User: The target is sex-regulated protein janus-B.

Target sequence: MASLSTIKDVDIDPSGVFKYILIEATDKATRESKMIVRGYGKCPYHADILDSVKEKETKDSKFKCVGGGRINHDNDNKKILVYGYSVGYGKADHQITVDILKKDYPEYKIEFSDEGY

Starting antibody Fv, numbered sequentially along each chain: VH: QVQLQQSGPGLVKPSQTLSLTCGISGDSVTGAGVTWNWLRQSPSRGLEWLGRTVYLVMWNNDYAVSMKSRITINPDTSRNQFSLQLNSVTPEDTAVYYCARQRFNGKTGFEIGIDVWGRGTLVTVSS VL: QSVLTQPPSASGTPGQRVTISCSGSSSNVGKVNVNWYQQVPGKPPKLLIYYNNKRPSGVSDRFSGSKSGTSASLAISGLQSEDEADYYCEAPERRTDALVFGGGTKLTVL

This is the structural model for those sequences.
Amino acid sequence: MASLSTIKDVDIDPSGVFKYILIEATDKATRESKMIVRGYGKCPYHADILDSVKEKETKDSKFKCVGGGRINHDNDNKKILVYGYSVGYGKADHQITVDILKKDYPEYKIEFSDEGY
Amino acid sequence: QVQLQQSGPGLVKPSQTLSLTCGISGDSVTGAGVTWNWLRQSPSRGLEWLGRTVYLVMWNNDYAVSMKSRITINPDTSRNQFSLQLNSVTPEDTAVYYCARQRFNGKTGFEIGIDVWGRGTLVTVSS
Amino acid sequence: QSVLTQPPSASGTPGQRVTISCSGSSSNVGKVNVNWYQQVPGKPPKLLIYYNNKRPSGVSDRFSGSKSGTSASLAISGLQSEDEADYYCEAPERRTDALVFGGGTKLTVL
């Protein structure tokens, strides 16, 4: 429990269009888990995001990518759009991502779209 | 039914830009559940995937790591086609180039496969 | 940097069963689905098998696919002279979302 509480639920770039992954973080000792959202424009591939999380976060937890996509973070208009997929990791459940993002961005309009599927 | 029609020059000089176009009939470049891909094939390298464009909310492009600095794929919705530009070519870029449609599962995002191929365009890079 | 390894050639006689392997690793073939393509000389590739073992409409049930561990296999039963072609396996690369092809197997019908 304490190990998971040190891991942010959301860490995404403050603006722009970038790849994101939905991650199941599991505490190795308690076996409890939560979903976390990570996305960075500096990461050209979904796997780079996962590598960054594994390097940066505690070794007391394990991290599994459960799907990917993209985020359009329009900070100026307080809007976030979640969409897309990863060929390698599959499509994230964007509803879970939106629900997580809403807790960190309560004043934003946050939506997902499956347009083009 | 769905057909892909390739066009472009077959001879390109080193350091120039290779440009090819793929016209689509029987489907739409903005169609759901599909991606639009360029590949090439040579005796020395076999089949190589070069990149794709796909309409998911907006246009999204993916490129092979080895090509990323030199390649551009552009959709053209008004002409229902997509193009390949490969800059700064060398003789190692000599190959048969294919445009292709890949399908994917809309629920999972996983690929189903490349089910439609263009006829191929031999591009020779030579001085 | 995933690699899909196929034997460069295979052969059989009409009516026999032939298999073609596609070897990968636990990080690619072990995690993702494998597709197979047939390429008759002078023509583009044709999708033969997808999702490891599914046949598109119009592909003969003489063609079957399987995957076990880090290896995939294409089987051709009742071999016919028109099966003489190059066969490629393909899988996505999880790290880059690229499509990766095996080196191809030239099947000769003797």

Model: Every structure and outcome here is predicted, and none comes from measurement.

User: Would ordering heavy-chain Phe104Trp with light-chain Val32Leu give me a better binder?

Model: Yes, a better one is predicted. Trp104 lies against target Tyr85 and Tyr117, as phenylalanine does, while the longer Leu32 rests on target Gly88, which valine hardly reaches. Either may bury more surface, but their effects cannot be separated. This mutant becomes the working design.

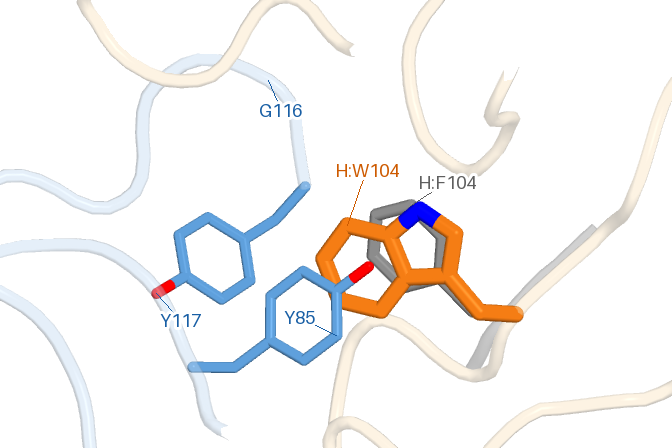
Heavy-chain Phe104Trp, with the old side chain gray, the new one orange, and target Tyr85, Gly116 and Tyr117 blue. In every panel, a dashed line is a polar contact in that particular model; the text counts only contacts that most of the models share.

User: Is heavy-chain Trp104Asp with light-chain Arg95Lys bad news for binding?

Model: No, the prediction is neutral. Asp104 only grazes the two target tyrosines, and Lys95 gives up arginine's salt bridge to target Asp51. New hydrogen bonds elsewhere, including heavy-chain Glu111 to target Tyr85, may compensate. The working design stays.

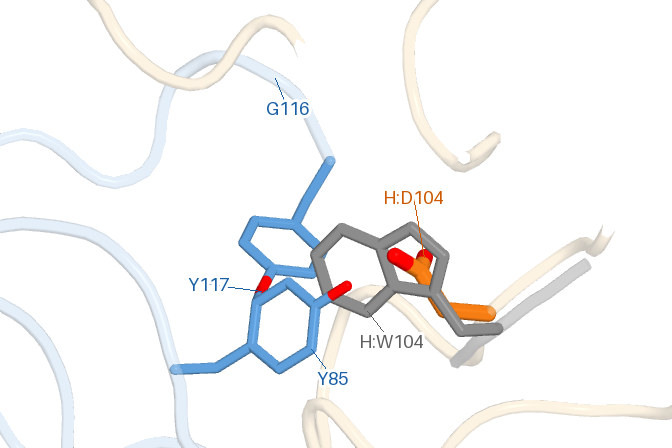
Heavy-chain Trp104Asp beside target Tyr85, Gly116 and Tyr117.

User: Would heavy-chain Phe110Asp with light-chain Leu32Tyr be worth keeping?

Model: No, predicted binding declines sharply. In the working design, Phe110 covers target Tyr89 and Gly90, and Leu32 meets Gly88 in the same loop. A charge or extra bulk may suit that loop poorly, but the mutant cannot be placed reliably, so its contacts are unknown. Neither replacement is kept.

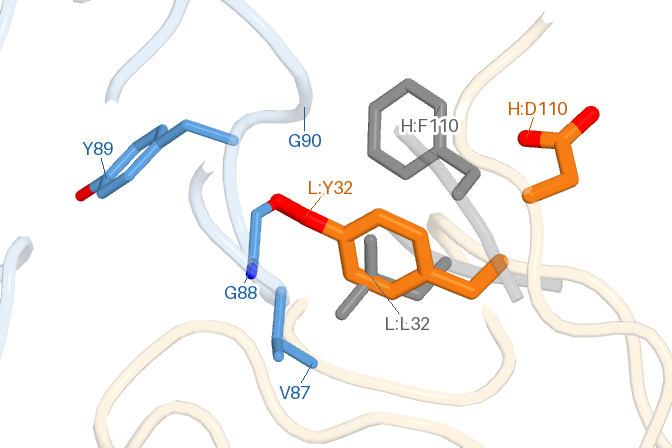
Light-chain Leu32Tyr and heavy-chain Phe110Asp with target Val87 through Gly90.

User: Can you tell me whether heavy-chain Val57Asp and Lys107Ser damage the interface?

Model: No, modelled binding holds. Asp57 keeps valine's contact with target Leu81, loses Tyr83 and hydrogen-bonds to Ser113. It also sits near the like charge of target Glu115, so gains and costs may cancel. Either residue at 107 merely brushes target Lys91. The working design is unchanged.

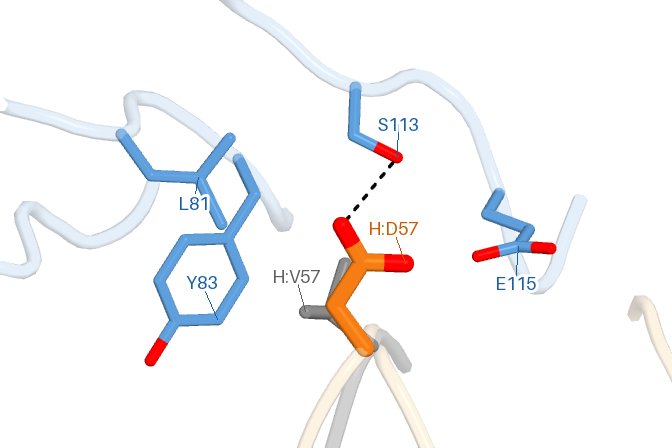
Heavy-chain Val57Asp among target Leu81, Tyr83, Ser113 and Glu115.

User: Would heavy-chain Asn60Asp with light-chain Ala98Gly give me a better binder than I have now?

Model: Yes, it is predicted to bind better. In CDR-H2, Asp60 turns asparagine's hydrogen bond with target Arg70 into a salt bridge and adds a hydrogen bond to target Tyr83. Gly98 skims target Val87, whereas alanine has no steady contact. The charge pairing is a plausible cause, though it is not isolated. Both replacements join the working design.

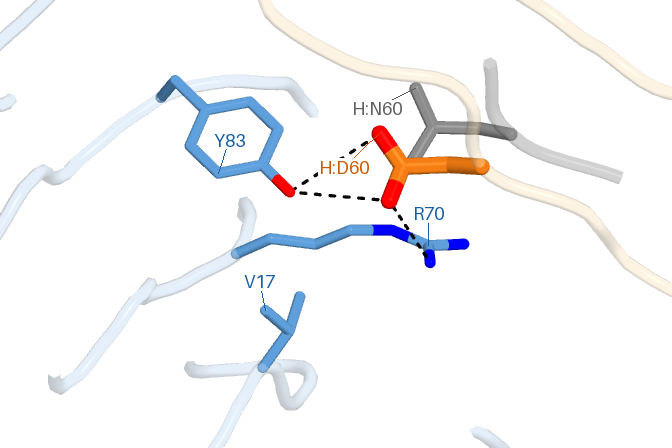
Heavy-chain Asn60Asp near target Val17, Arg70 and Tyr83.

User: Is heavy-chain Met58Leu with light-chain Arg94Leu bad news?

Model: No, computed binding is about the same. Leu58 retains target Asn72 and Tyr83 but loses Val17. Leu94 still lies on target Gly88 and Tyr89, without arginine's hydrogen bond to the Gly88 backbone. The lost contacts seem dispensable, but the mutant is not adopted.

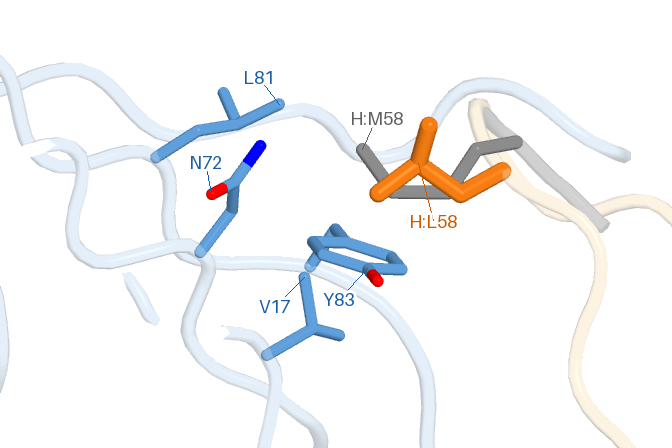
Heavy-chain Met58Leu with target Val17, Asn72, Leu81 and Tyr83.

User: Would heavy-chain Met58Asn and Asn61Glu be worth adopting?

Model: Not especially; predicted binding barely changes. Asn58 trades methionine's packing for a hydrogen bond to target Tyr83, perhaps an even exchange. Glu61 loses the backbone hydrogen bond that Asn61 makes with target Arg70. The working design stands.

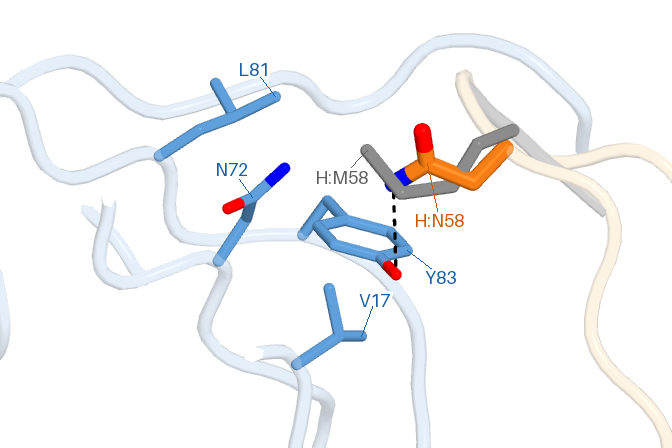
Heavy-chain Met58Asn with target Val17, Asn72, Leu81 and Tyr83.

User: Do heavy-chain Met58Ser and Gly109Val damage the interface?

Model: No, binding is expected to hold. The small Ser58 hardly reaches target Tyr83, and Val109 loses glycine's light contacts along the target loop from Tyr85 to Lys91. Heavy-chain Thr108 also loses its backbone hydrogen bond to target Lys91, and heavy-chain Phe110 leaves target Tyr89 and Gly90. The contacts do not explain why this costs so little. Neither replacement carries forward.

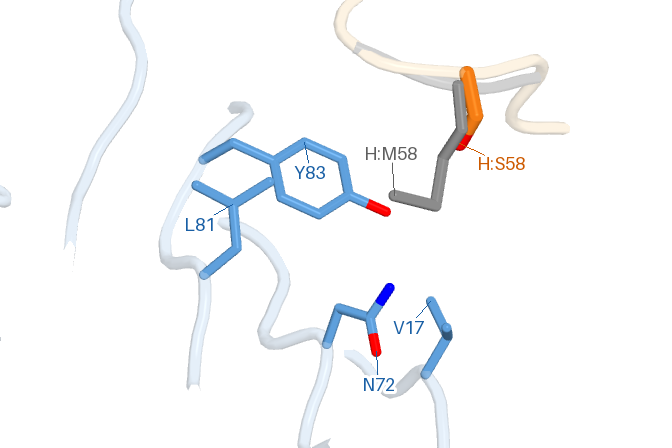
Heavy-chain Met58Ser with target Val17, Asn72, Leu81 and Tyr83.

User: Would ordering heavy-chain Gly109Ile with light-chain Arg94Trp get me a better binder?

Model: No, a far worse one is predicted. Ile109 grazes only target Lys91, and its neighbours Thr108 and Phe110 again let go. Trp94 stays on target Gly88 and Tyr89 but lacks arginine's hydrogen bond. Earlier mutants tolerate these losses separately, so their combination, or the added bulk, may be responsible. The working design stays.

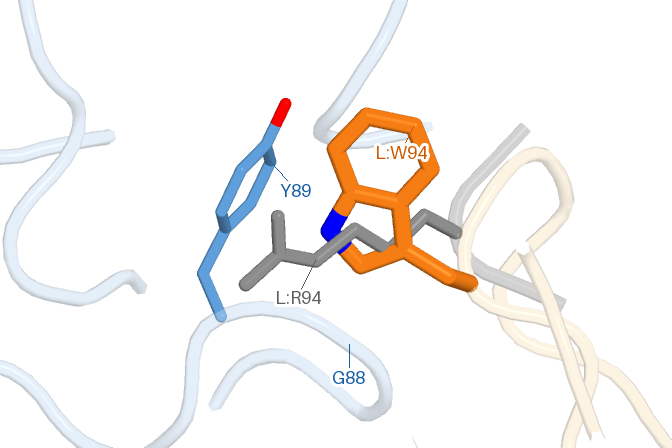
Light-chain Arg94Trp beside target Gly88 and Tyr89.

User: Is heavy-chain Glu111Pro with light-chain Arg95Lys bad news for binding?

Model: No, good news: predicted binding rises. Glu111 in CDR-H3 has no steady partner, whereas proline sets its nonpolar ring against target Val87. Lys95 loses the salt bridge to target Asp51 and just brushes Tyr45 and Ala47. That suggests proline helps, although neither replacement is tested alone. Both enter the working design.

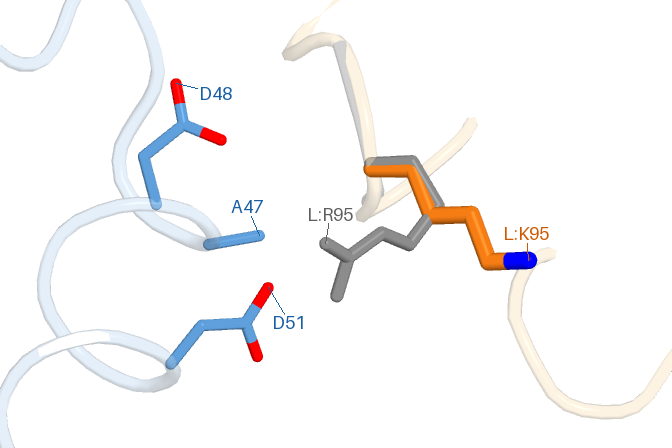
Light-chain Arg95Lys near target Ala47, Asp48 and Asp51.

User: Would heavy-chain Trp104Phe with light-chain Leu32Asn be worth keeping?

Model: Not especially; modelled binding hardly moves. Phe104 preserves the contacts with target Tyr85 and Tyr117, and Asn32 the one with target Gly88, which may explain the tie. The working design keeps Trp104 and Leu32.

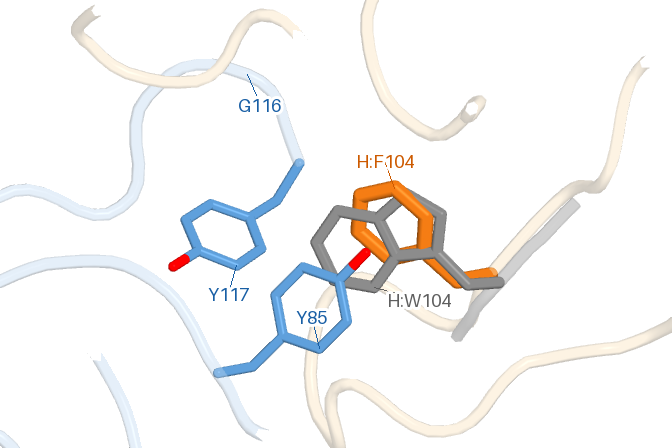
Heavy-chain Trp104Phe beside target Tyr85, Gly116 and Tyr117.

User: Does heavy-chain Asp60Phe with light-chain Pro92Glu damage the interface?

Model: Yes, predicted binding suffers greatly. Phe60 still touches target Arg70 but forfeits the salt bridge, along with the hydrogen bond to target Tyr83. Glu92 puts a charge where proline meets the nonpolar target Val87, and heavy-chain Trp104 loses target Tyr117. Either replacement could be the cause, and both are dropped.

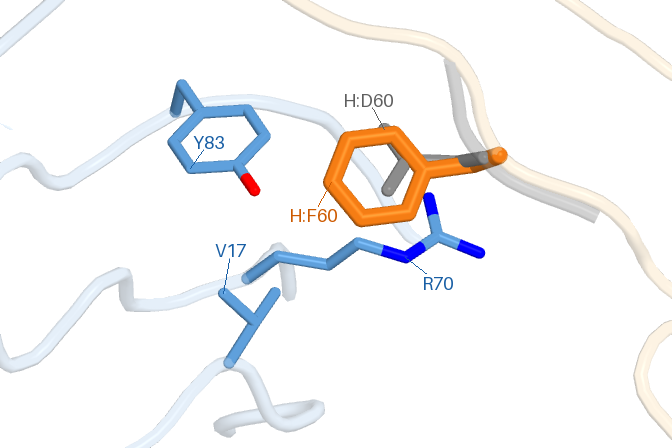
Heavy-chain Asp60Phe near target Val17, Arg70 and Tyr83.

User: Would heavy-chain Asp60Ser with light-chain Asp97Ala give me a better binder?

Model: No, it is computed to bind far worse. Ser60 keeps only a hydrogen bond to target Arg70. In CDR-L3, Asp97 forms a salt bridge with target Lys19, lies against Tyr45 and hydrogen-bonds to the side chain and backbone of His46. Alanine does none of this and only skims target Val87. Removing two paired charges probably explains the drop, in unknown shares. The working design stands.

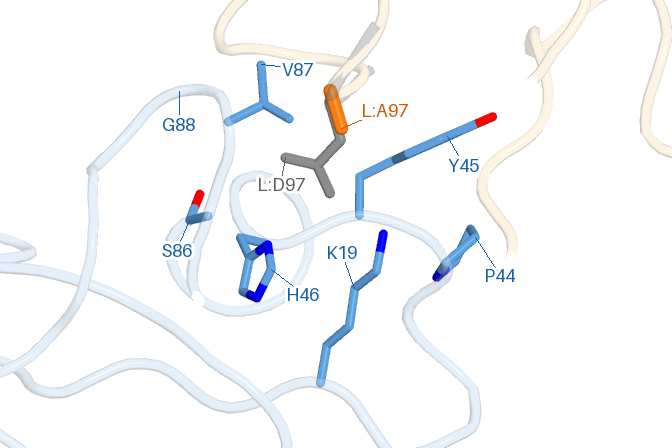
Light-chain Asp97Ala among target Lys19, Tyr45, His46 and Val87.

User: Is heavy-chain Pro111Tyr with light-chain Asp97Leu bad news?

Model: Yes, predicted binding suffers badly. Tyr111 maintains the contact with target Val87, but Leu97 loses the polar bonds to target Lys19 and His46 and scarcely meets Tyr45. Heavy-chain Met58 and Asn61 also lose contacts. Removing Asp97 looks costly again, though tyrosine's bulk may contribute. The mutant is set aside.

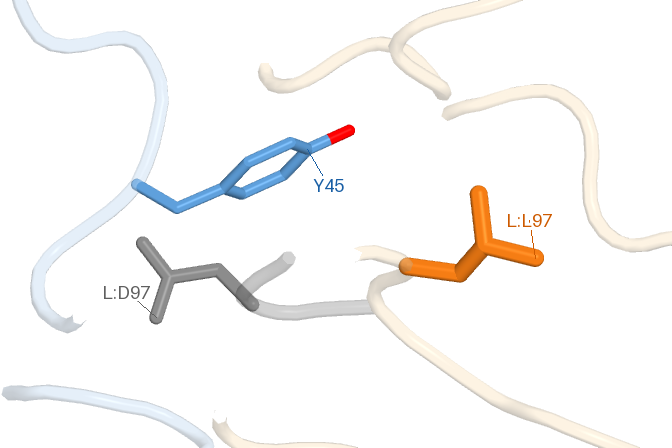
Light-chain Asp97Leu near target Tyr45, with the old binder laid onto the new pose.

User: Which design comes out best overall?

Model: The working design, which is predicted to bind far better than the start. It carries heavy-chain Asn60Asp, Phe104Trp and Glu111Pro, and light-chain Val32Leu, Arg95Lys and Ala98Gly.

Final sequence: VH: QVQLQQSGPGLVKPSQTLSLTCGISGDSVTGAGVTWNWLRQSPSRGLEWLGRTVYLVMWDNDYAVSMKSRITINPDTSRNQFSLQLNSVTPEDTAVYYCARQRWNGKTGFPIGIDVWGRGTLVTVSS VL: QSVLTQPPSASGTPGQRVTISCSGSSSNVGKLNVNWYQQVPGKPPKLLIYYNNKRPSGVSDRFSGSKSGTSASLAISGLQSEDEADYYCEAPERKTDGLVFGGGTKLTVL

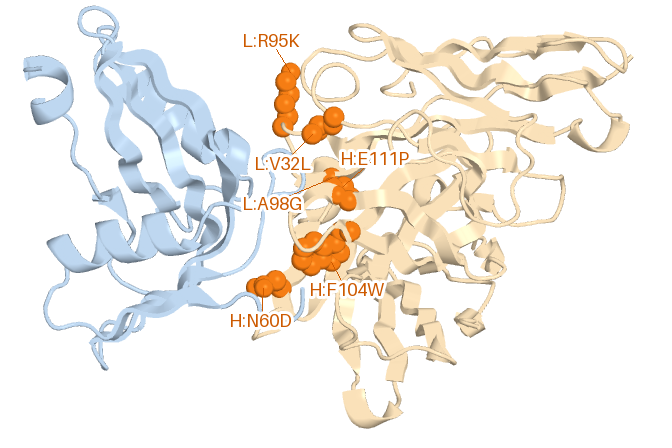
The final complex, with the target pale blue, the binder pale orange and the changed side chains as orange spheres.

User: What does this target want from a binder?

Model: The predictions most clearly favor two aspartates: heavy-chain 60 facing target Arg70 and Tyr83, and light-chain 97 facing target Lys19 and His46. Heavy-chain Asp62, never varied, pairs with the same two positive residues. Along the target loop from Val87 to Gly90, they favor nonpolar contact from heavy-chain Phe110 and Pro111 and light-chain Pro92.

An aromatic ring at heavy-chain 104 fits target Tyr85 and Tyr117 but does not appear essential, and heavy-chain 58 accepts nonpolar or small polar side chains. Because the replacements come in pairs, individual blame is uncertain. Still, the predictions argue against removing the aspartates, putting acids at heavy-chain 110 or light-chain 92, and combining bulky residues at heavy-chain 109 and light-chain 94.